Substitutions in a minibinder against a thioredoxin family protein

The target was a thioredoxin family protein from a Nitrospirota bacterium.

Target sequence: MAEEIVWGKSLRSALEQARTGNKLVLVAFLSRECEACIKMNKCTLITESVREYIKKYFVPVKYESGKDSDQFMRFGVTEKPAVIVFDSAGNEILRKIGYFEPGIFIEKLEKARKKAAHKAVRQ

Starting minibinder sequence: SAAEDFEARKVMDQLSERQEQEIAALRRKLKANGSLSPEEEAELARTEAENDELDDMTLAEFKVYKARNGLSAQ

In silico complex, binder last:
Amino acid sequence: MAEEIVWGKSLRSALEQARTGNKLVLVAFLSRECEACIKMNKCTLITESVREYIKKYFVPVKYESGKDSDQFMRFGVTEKPAVIVFDSAGNEILRKIGYFEPGIFIEKLEKARKKAAHKAVRQ
Amino acid sequence: SAAEDFEARKVMDQLSERQEQEIAALRRKLKANGSLSPEEEAELARTEAENDELDDMTLAEFKVYKARNGLSAQ
């Protein structure tokens, strides 16, 4: 069984871990009050398939509305929930706003991995 | 400018979210009903293609797209 997601608190630290581990970084922008965010946590992020996929390929980071308002502003995130995927060099690969069911969310993460792999070959 | 970048990002995010919601609704209908109408199939394919193209745009490219299509933030 995959363990619960252990969210990092900073993109900078996550990028260093991603570089070392040959992973991407998944940044989630969430709120405890937003209904869609609650649904994302309770219906998608809790699922074994999503947790296992994230653990295998990503270093996860969570920014919380209010507490991390500077990071929401920094990345231009005005709607919640949101996710942004970065490669280990800090390049934004994919950005998605809103709730996604588990299967669809995995499809988006897979697309991000394919985009990142394509970009790395060209470098 | 920073103001133009912020507005373009917001419009881009809103458009992507709307497209994803439309895709999800049609996929749920397909799963529940086993089929979609020809019009719904065409809409799903078109919206998926548009969303894929949007995912591959840089912000600079999206600014051009935004201007061409008269888009603004909600």

All structures and effects on binding were computed from modelled interfaces rather than measured.

The first mutant of the binder, p.Phe6Ser/p.Arg28Lys/p.Asp52Tyr/p.Asp56Glu, ranked far below the starting design. In the original binder, Phe6 had grazed target Thr78, while Arg28, Asp52 and Asp56 had formed salt bridges with target Glu101, Lys111 and Lys115, respectively. Tyrosine removed the charge facing Lys111, but with no reliable pose, no single cause could be identified.

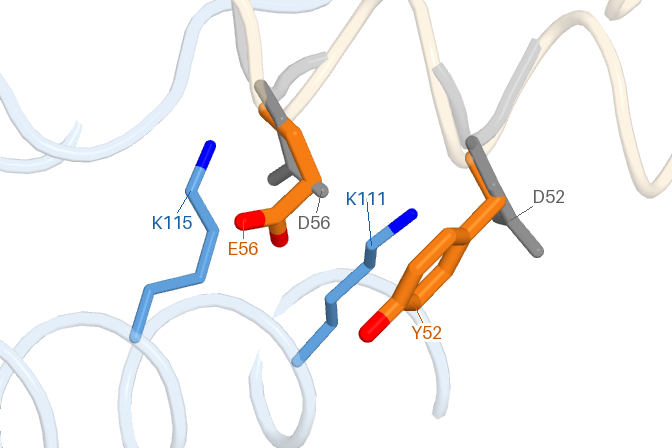
Binder p.Asp52Tyr/p.Asp56Glu near target Lys111 and Lys115, with old side chains gray, new ones orange and target residues blue. These views use one predicted model apiece and draw its polar contacts as dashes; the discussion ignores those that don't recur across predictions.

Predicted binding was much weaker for p.Arg9Phe/p.Arg27Glu, which could not be placed with confidence. Both arginines, on the binder's first helix, had paired with target glutamates, Arg9 with Glu92 and Arg27 with Glu107. Neither phenylalanine nor glutamate could supply that positive charge.

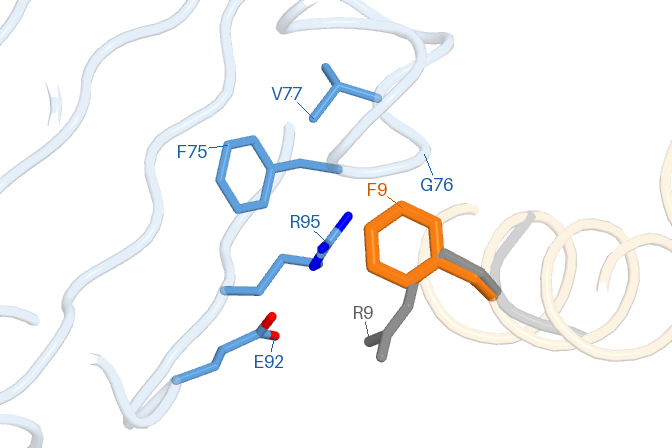
p.Arg9Phe, overlaid on the earlier pose, near target Glu92 and Arg95.

On the second helix, p.Asn51Phe/p.Asp56Gly underperformed severely in silico and gave no dependable pose. The substitutions removed the amide that hydrogen-bonded to target Lys96 and the carboxylate that paired with target Lys115. Glycine may also have destabilized the helix.

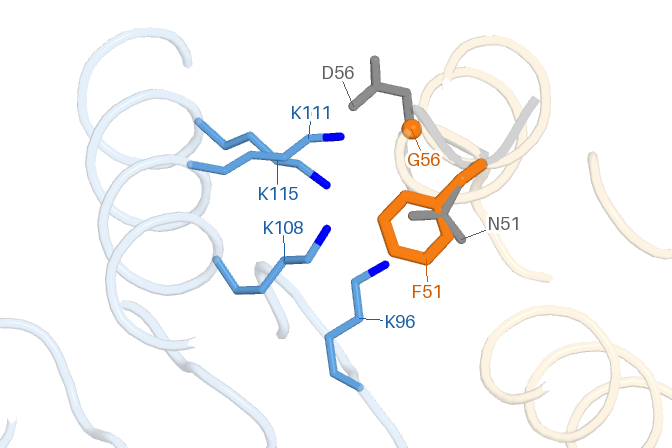
p.Asn51Phe/p.Asp56Gly, overlaid on the earlier pose, near target Lys96 and Lys115.

The mutant p.Asp13His/p.Ser16Met was predicted to bind far more weakly, and its placement was uncertain. Binder Asp13 had formed a salt bridge with Arg95 and rested against Ile97 on a target strand, whereas Ser16 had only brushed target Lys96. Loss of the acid was a plausible explanation.

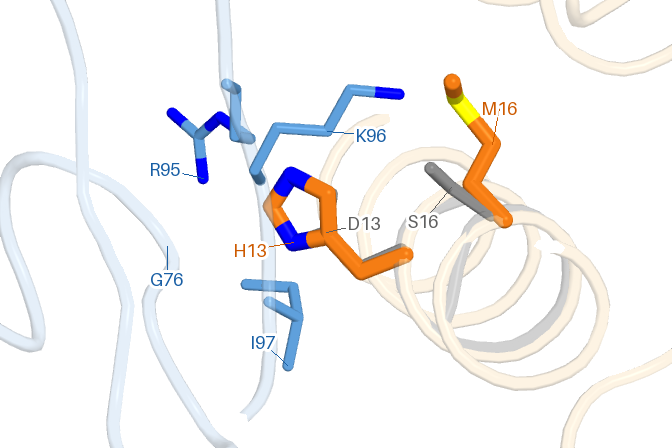
p.Asp13His/p.Ser16Met, overlaid on the earlier pose, near target Arg95, Lys96 and Ile97.

With p.Asp13Leu/p.Asp55Trp, the ranking fell steeply and no credible pose emerged. Binder Asp55 had bridged target Lys96 and Lys111, packed against Leu94 and made a backbone hydrogen bond with Lys115. Together, the substitutions presented hydrophobic side chains to a basic surface that two acids had complemented.

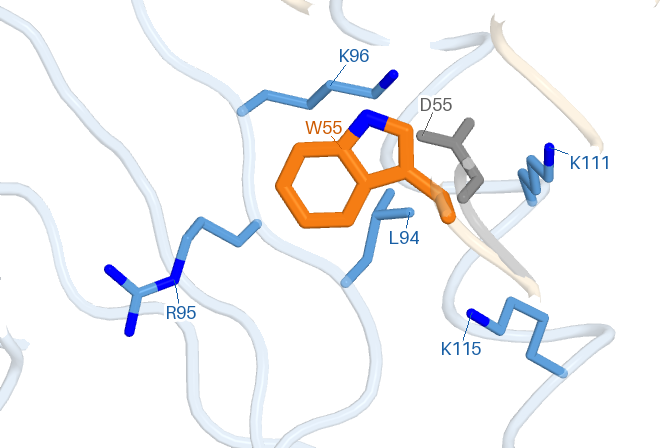
p.Asp55Trp, overlaid on the earlier pose, near target Leu94, Lys96 and Lys111.

The combination p.Arg9Val/p.Arg27His ranked far lower and docked differently. Binder Val9 made no persistent contact, and His27 lay against target His118, so the arginines' salt bridges to target Glu92 and Glu107 were both gone. They may have helped to orient the first helix.

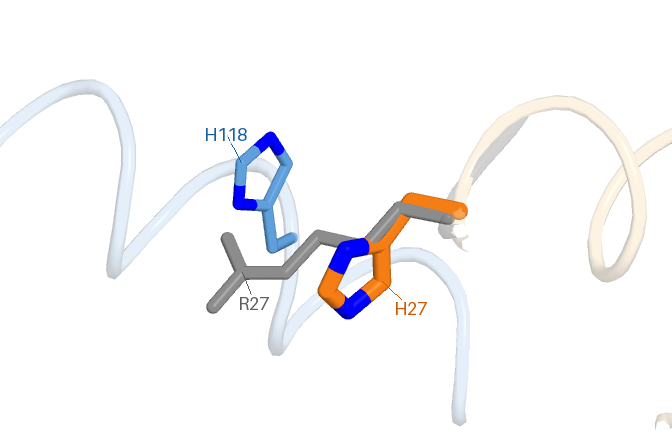
p.Arg27His near target His118, with the old binder overlaid on the new pose.

Much weaker binding was also predicted for p.Arg9Asn/p.Glu20Lys, whose pose was unresolved. Binder Glu20 had paired with target Lys96 and Lys108 and packed against Phe100. A lysine there would probably be repelled, while Asn9 lacked the charge and reach of arginine.

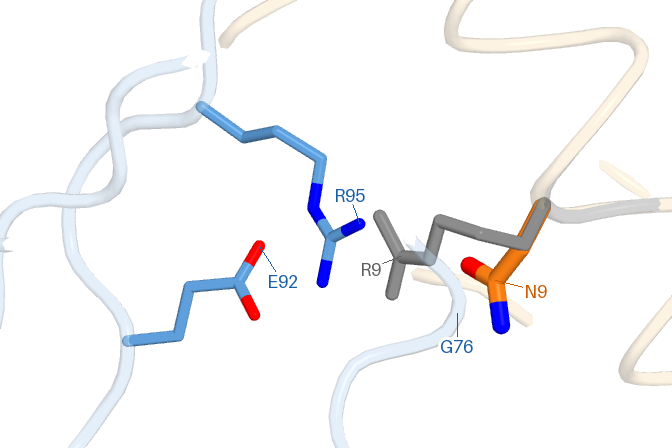
p.Arg9Asn, overlaid on the earlier pose, near target Glu92 and Arg95.

The mutant p.Glu17His/p.Arg27Lys outperformed the starting design in silico and became the current lead. Binder Glu17 had sat close to the like-charged target Glu79. Histidine removed that likely repulsion, kept the contact with target Ile97 and added Gly98. Binder Lys27 retained the bridge to target Glu107 and packed against Ile104. Either substitution could have contributed, and the gain came although binder Arg9 lost its bridge to target Glu92.

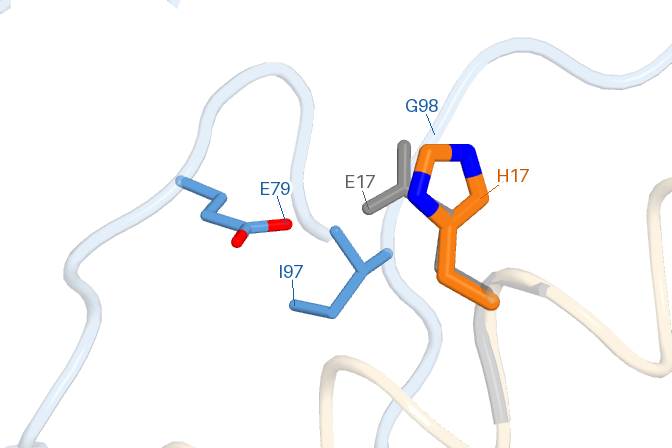
p.Glu17His near target Glu79, Ile97 and Gly98.

Against the current lead, p.Gln14Leu/p.Glu20Val/p.Arg28Asp/p.Asp52Ser ranked far lower. Binder Leu14 traded a hydrogen bond with target Glu79 for packing on Ile97. Val20 still touched target Phe100 but could not pair with Lys96 or Lys108, Asp28 brought a like charge to target Glu101, and Ser52 offered target Lys111 only a hydrogen bond. Binder Asp13 and Asn51 also lost their polar contacts. Although Arg9 regained its bridge, charge complementarity appeared poorer overall.

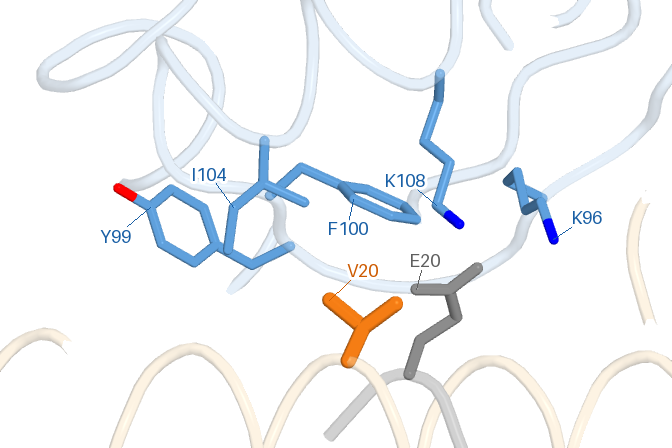
p.Glu20Val near target Lys96, Phe100 and Lys108.

Predicted binding was essentially unchanged by p.Arg28Tyr/p.Asp56Glu, which was not carried forward. Binder Tyr28 gave up the contact with target Glu101, and Glu56 only skimmed target Lys115. Both former salt bridges therefore seemed dispensable.

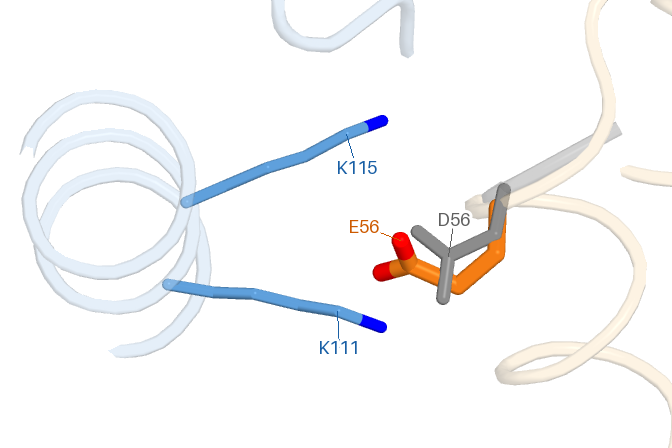
p.Asp56Glu near target Lys111 and Lys115.

The pair p.Lys10Ala/p.Met12His was predicted to bind more tightly and became the current lead. Neither new residue made much contact: Ala10 grazed target Gly76 and Thr78, and His12 grazed target Arg95. Elsewhere, binder Phe6 settled against target Met73 and Gly76, and His17 gained a hydrogen bond to target Glu79, while Lys27 and Arg28 lost their salt bridges. The benefit may have been indirect, through better seating of the first helix.

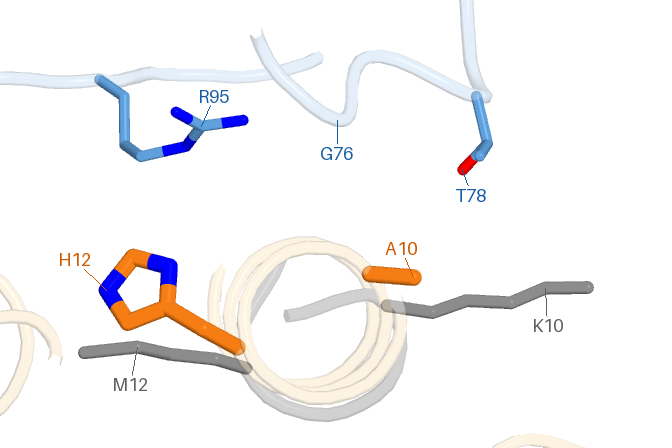
p.Lys10Ala/p.Met12His near target Gly76, Thr78 and Arg95.

The mutant p.Glu22Arg/p.Lys27Arg/p.Lys31Glu/p.Glu48Gln ranked higher and replaced the current lead. None of the four binder positions had held a stable contact beforehand, and afterwards only the restored Arg27 reached the target, lightly touching Ile104 and Glu107. The contacts did not explain the gain.

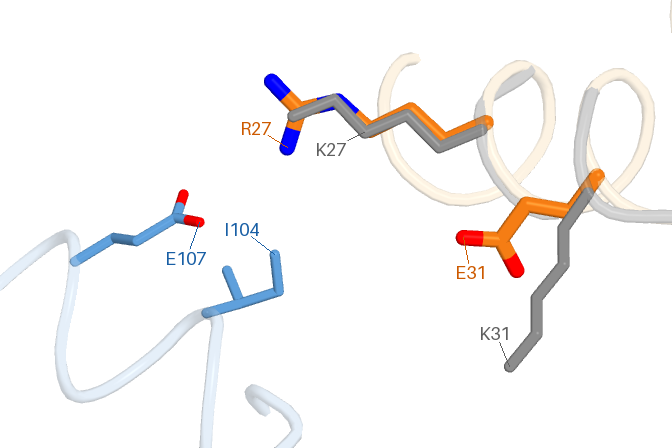
p.Lys27Arg/p.Lys31Glu with target Ile104 and Glu107.

For p.Arg9Ile/p.His12Met/p.Asp13Glu/p.Glu20Leu, predicted binding was far weaker and no reliable pose was found. In the current lead, Arg9 packed against target Gly76 and Arg95 and again paired with Glu92. Hydrophobic residues at binder positions 9 and 20 removed the partners of target Glu92, Lys96 and Lys108, so the conservative change at position 13 could not be judged separately.

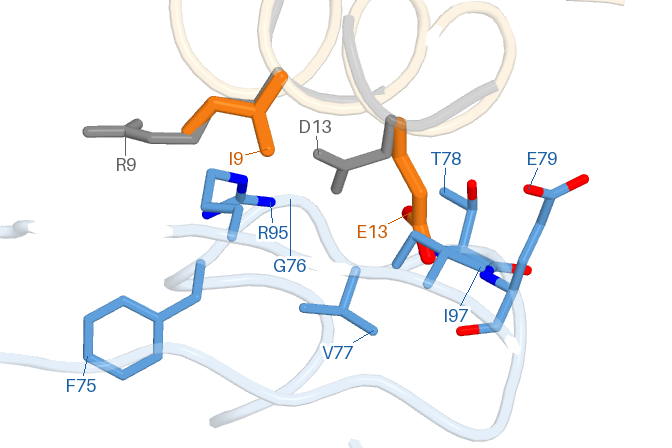
p.Arg9Ile/p.Asp13Glu, overlaid on the earlier pose, near target Gly76, Arg95 and Ile97.

The combination p.Phe6Met/p.Ser16Asp/p.His17Ile/p.Asp52Glu underperformed in silico. Binder Met6 only brushed target Met73, whereas phenylalanine had covered Met73, Gly76 and Thr78. Ile17 packed against target Glu79 and Ile97 but lost the hydrogen bond, and the longer Glu52 no longer bridged to target Lys111. A new salt bridge from binder Asp16 to target Lys96 apparently did not compensate.

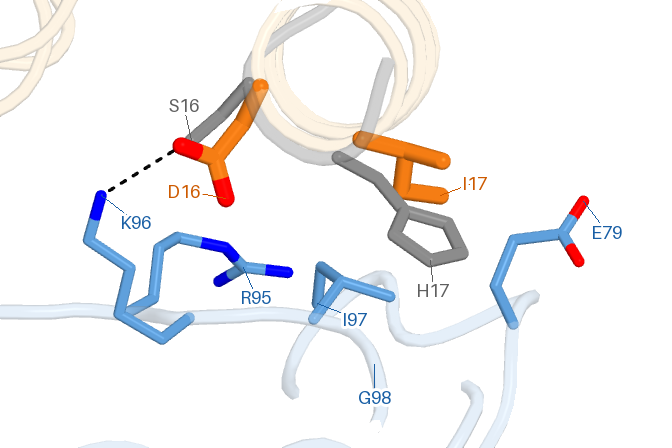
p.Ser16Asp/p.His17Ile near target Glu79, Lys96 and Ile97.

A large drop in rank followed p.Phe6Glu/p.Ala42Arg. Binder Glu6 left the target patch around Met73, and His17 lost its hydrogen bond to target Glu79, although Asp56 regained a bridge to target Lys115. Position 42 made no lasting contact before or after, which pointed to the loss of aromatic packing as the likelier cause.

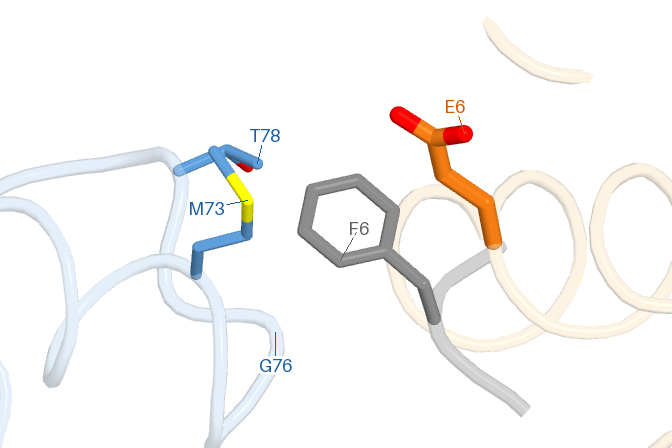
p.Phe6Glu near target Met73, Gly76 and Thr78.

The mutant p.Arg9Glu/p.Asp55Ala was predicted to bind much more weakly and lacked a trustworthy pose. It reversed the charge facing target Glu92 and removed the acid shared by target Lys96 and Lys111. Because alanine is small, added bulk was an unlikely common explanation for the results at position 55.

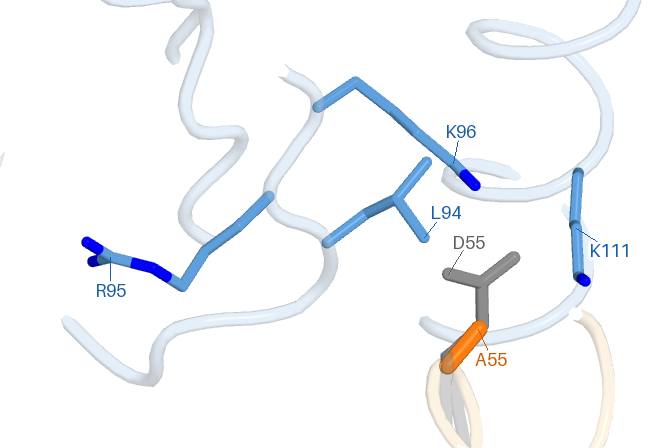
p.Asp55Ala, overlaid on the earlier pose, near target Leu94, Lys96 and Lys111.

Likewise, p.Asp13Tyr/p.Asp55Trp ranked far below the current lead and could not be positioned reliably. Aromatic rings can stack against basic side chains, but here they seemed poor replacements for the carboxylates that had paired with target Arg95, Lys96 and Lys111.

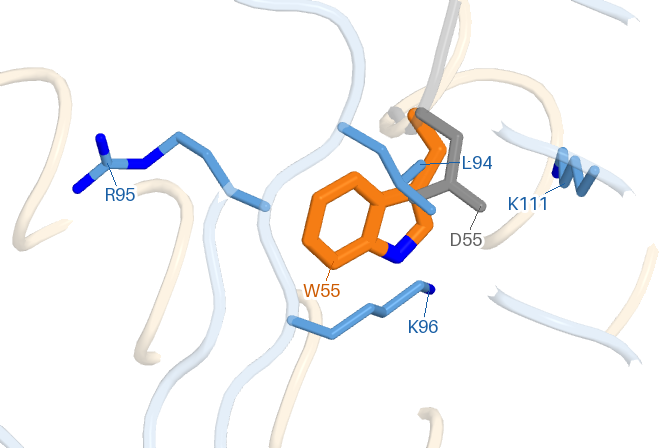
p.Asp55Trp, overlaid on the earlier pose, near target Leu94, Arg95, Lys96 and Lys111.

Predicted binding fell sharply with p.Arg9Gln/p.His12Trp/p.Asp52Trp/p.Asp55Glu, again without a dependable pose. Gln9 and Trp52 removed the charges facing target Glu92 and Lys111, and Trp12 added bulk beside target Arg95. Keeping an acid at binder position 55 was not enough in this company.

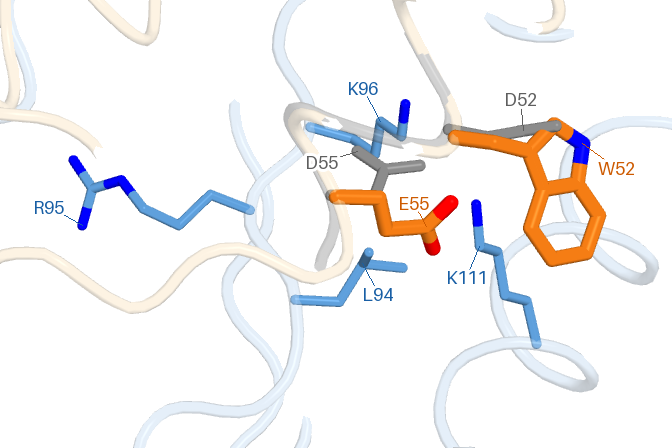
p.Asp52Trp/p.Asp55Glu, overlaid on the earlier pose, near target Lys96 and Lys111.

The best design overall carried p.Lys10Ala/p.Met12His/p.Glu17His/p.Glu22Arg/p.Lys31Glu/p.Glu48Gln, with position 27 returned to arginine. It ranked far above the starting design, and its interface was predicted with confidence.

Final minibinder sequence: SAAEDFEARAVHDQLSHRQEQRIAALRRKLEANGSLSPEEEAELARTQAENDELDDMTLAEFKVYKARNGLSAQ

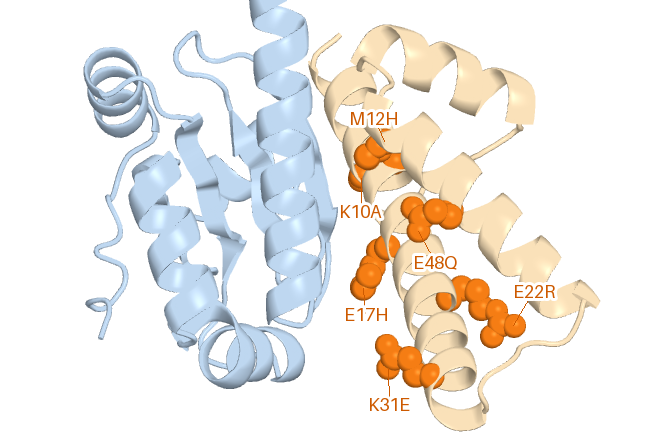
The final complex, with the target pale blue, the binder pale orange and side chains that differ from the start as orange spheres.

The predictions favored a binder that met the target's basic residues with acids: Asp13 against target Arg95, Glu20 against Lys96 and Lys108, Asp52 against Lys111, and Asp55 against Lys96 and Lys111, with binder Asn51 adding a hydrogen bond to Lys96. Along the first helix, they favored an aromatic Phe6 over target Met73, Gly76 and Thr78, a long, basic Arg9 by target Gly76 and Glu92, and a polar, non-acidic His17 that could hydrogen-bond to target Glu79 while packing on Ile97 and Gly98. Salt bridges from binder positions 27, 28 and 56 appeared optional. The changes to avoid were neutralizing or reversing the central acids, replacing Arg9 and giving up the ring at position 6. Since every mutant combined several substitutions, these preferences remained inferences from recurring patterns.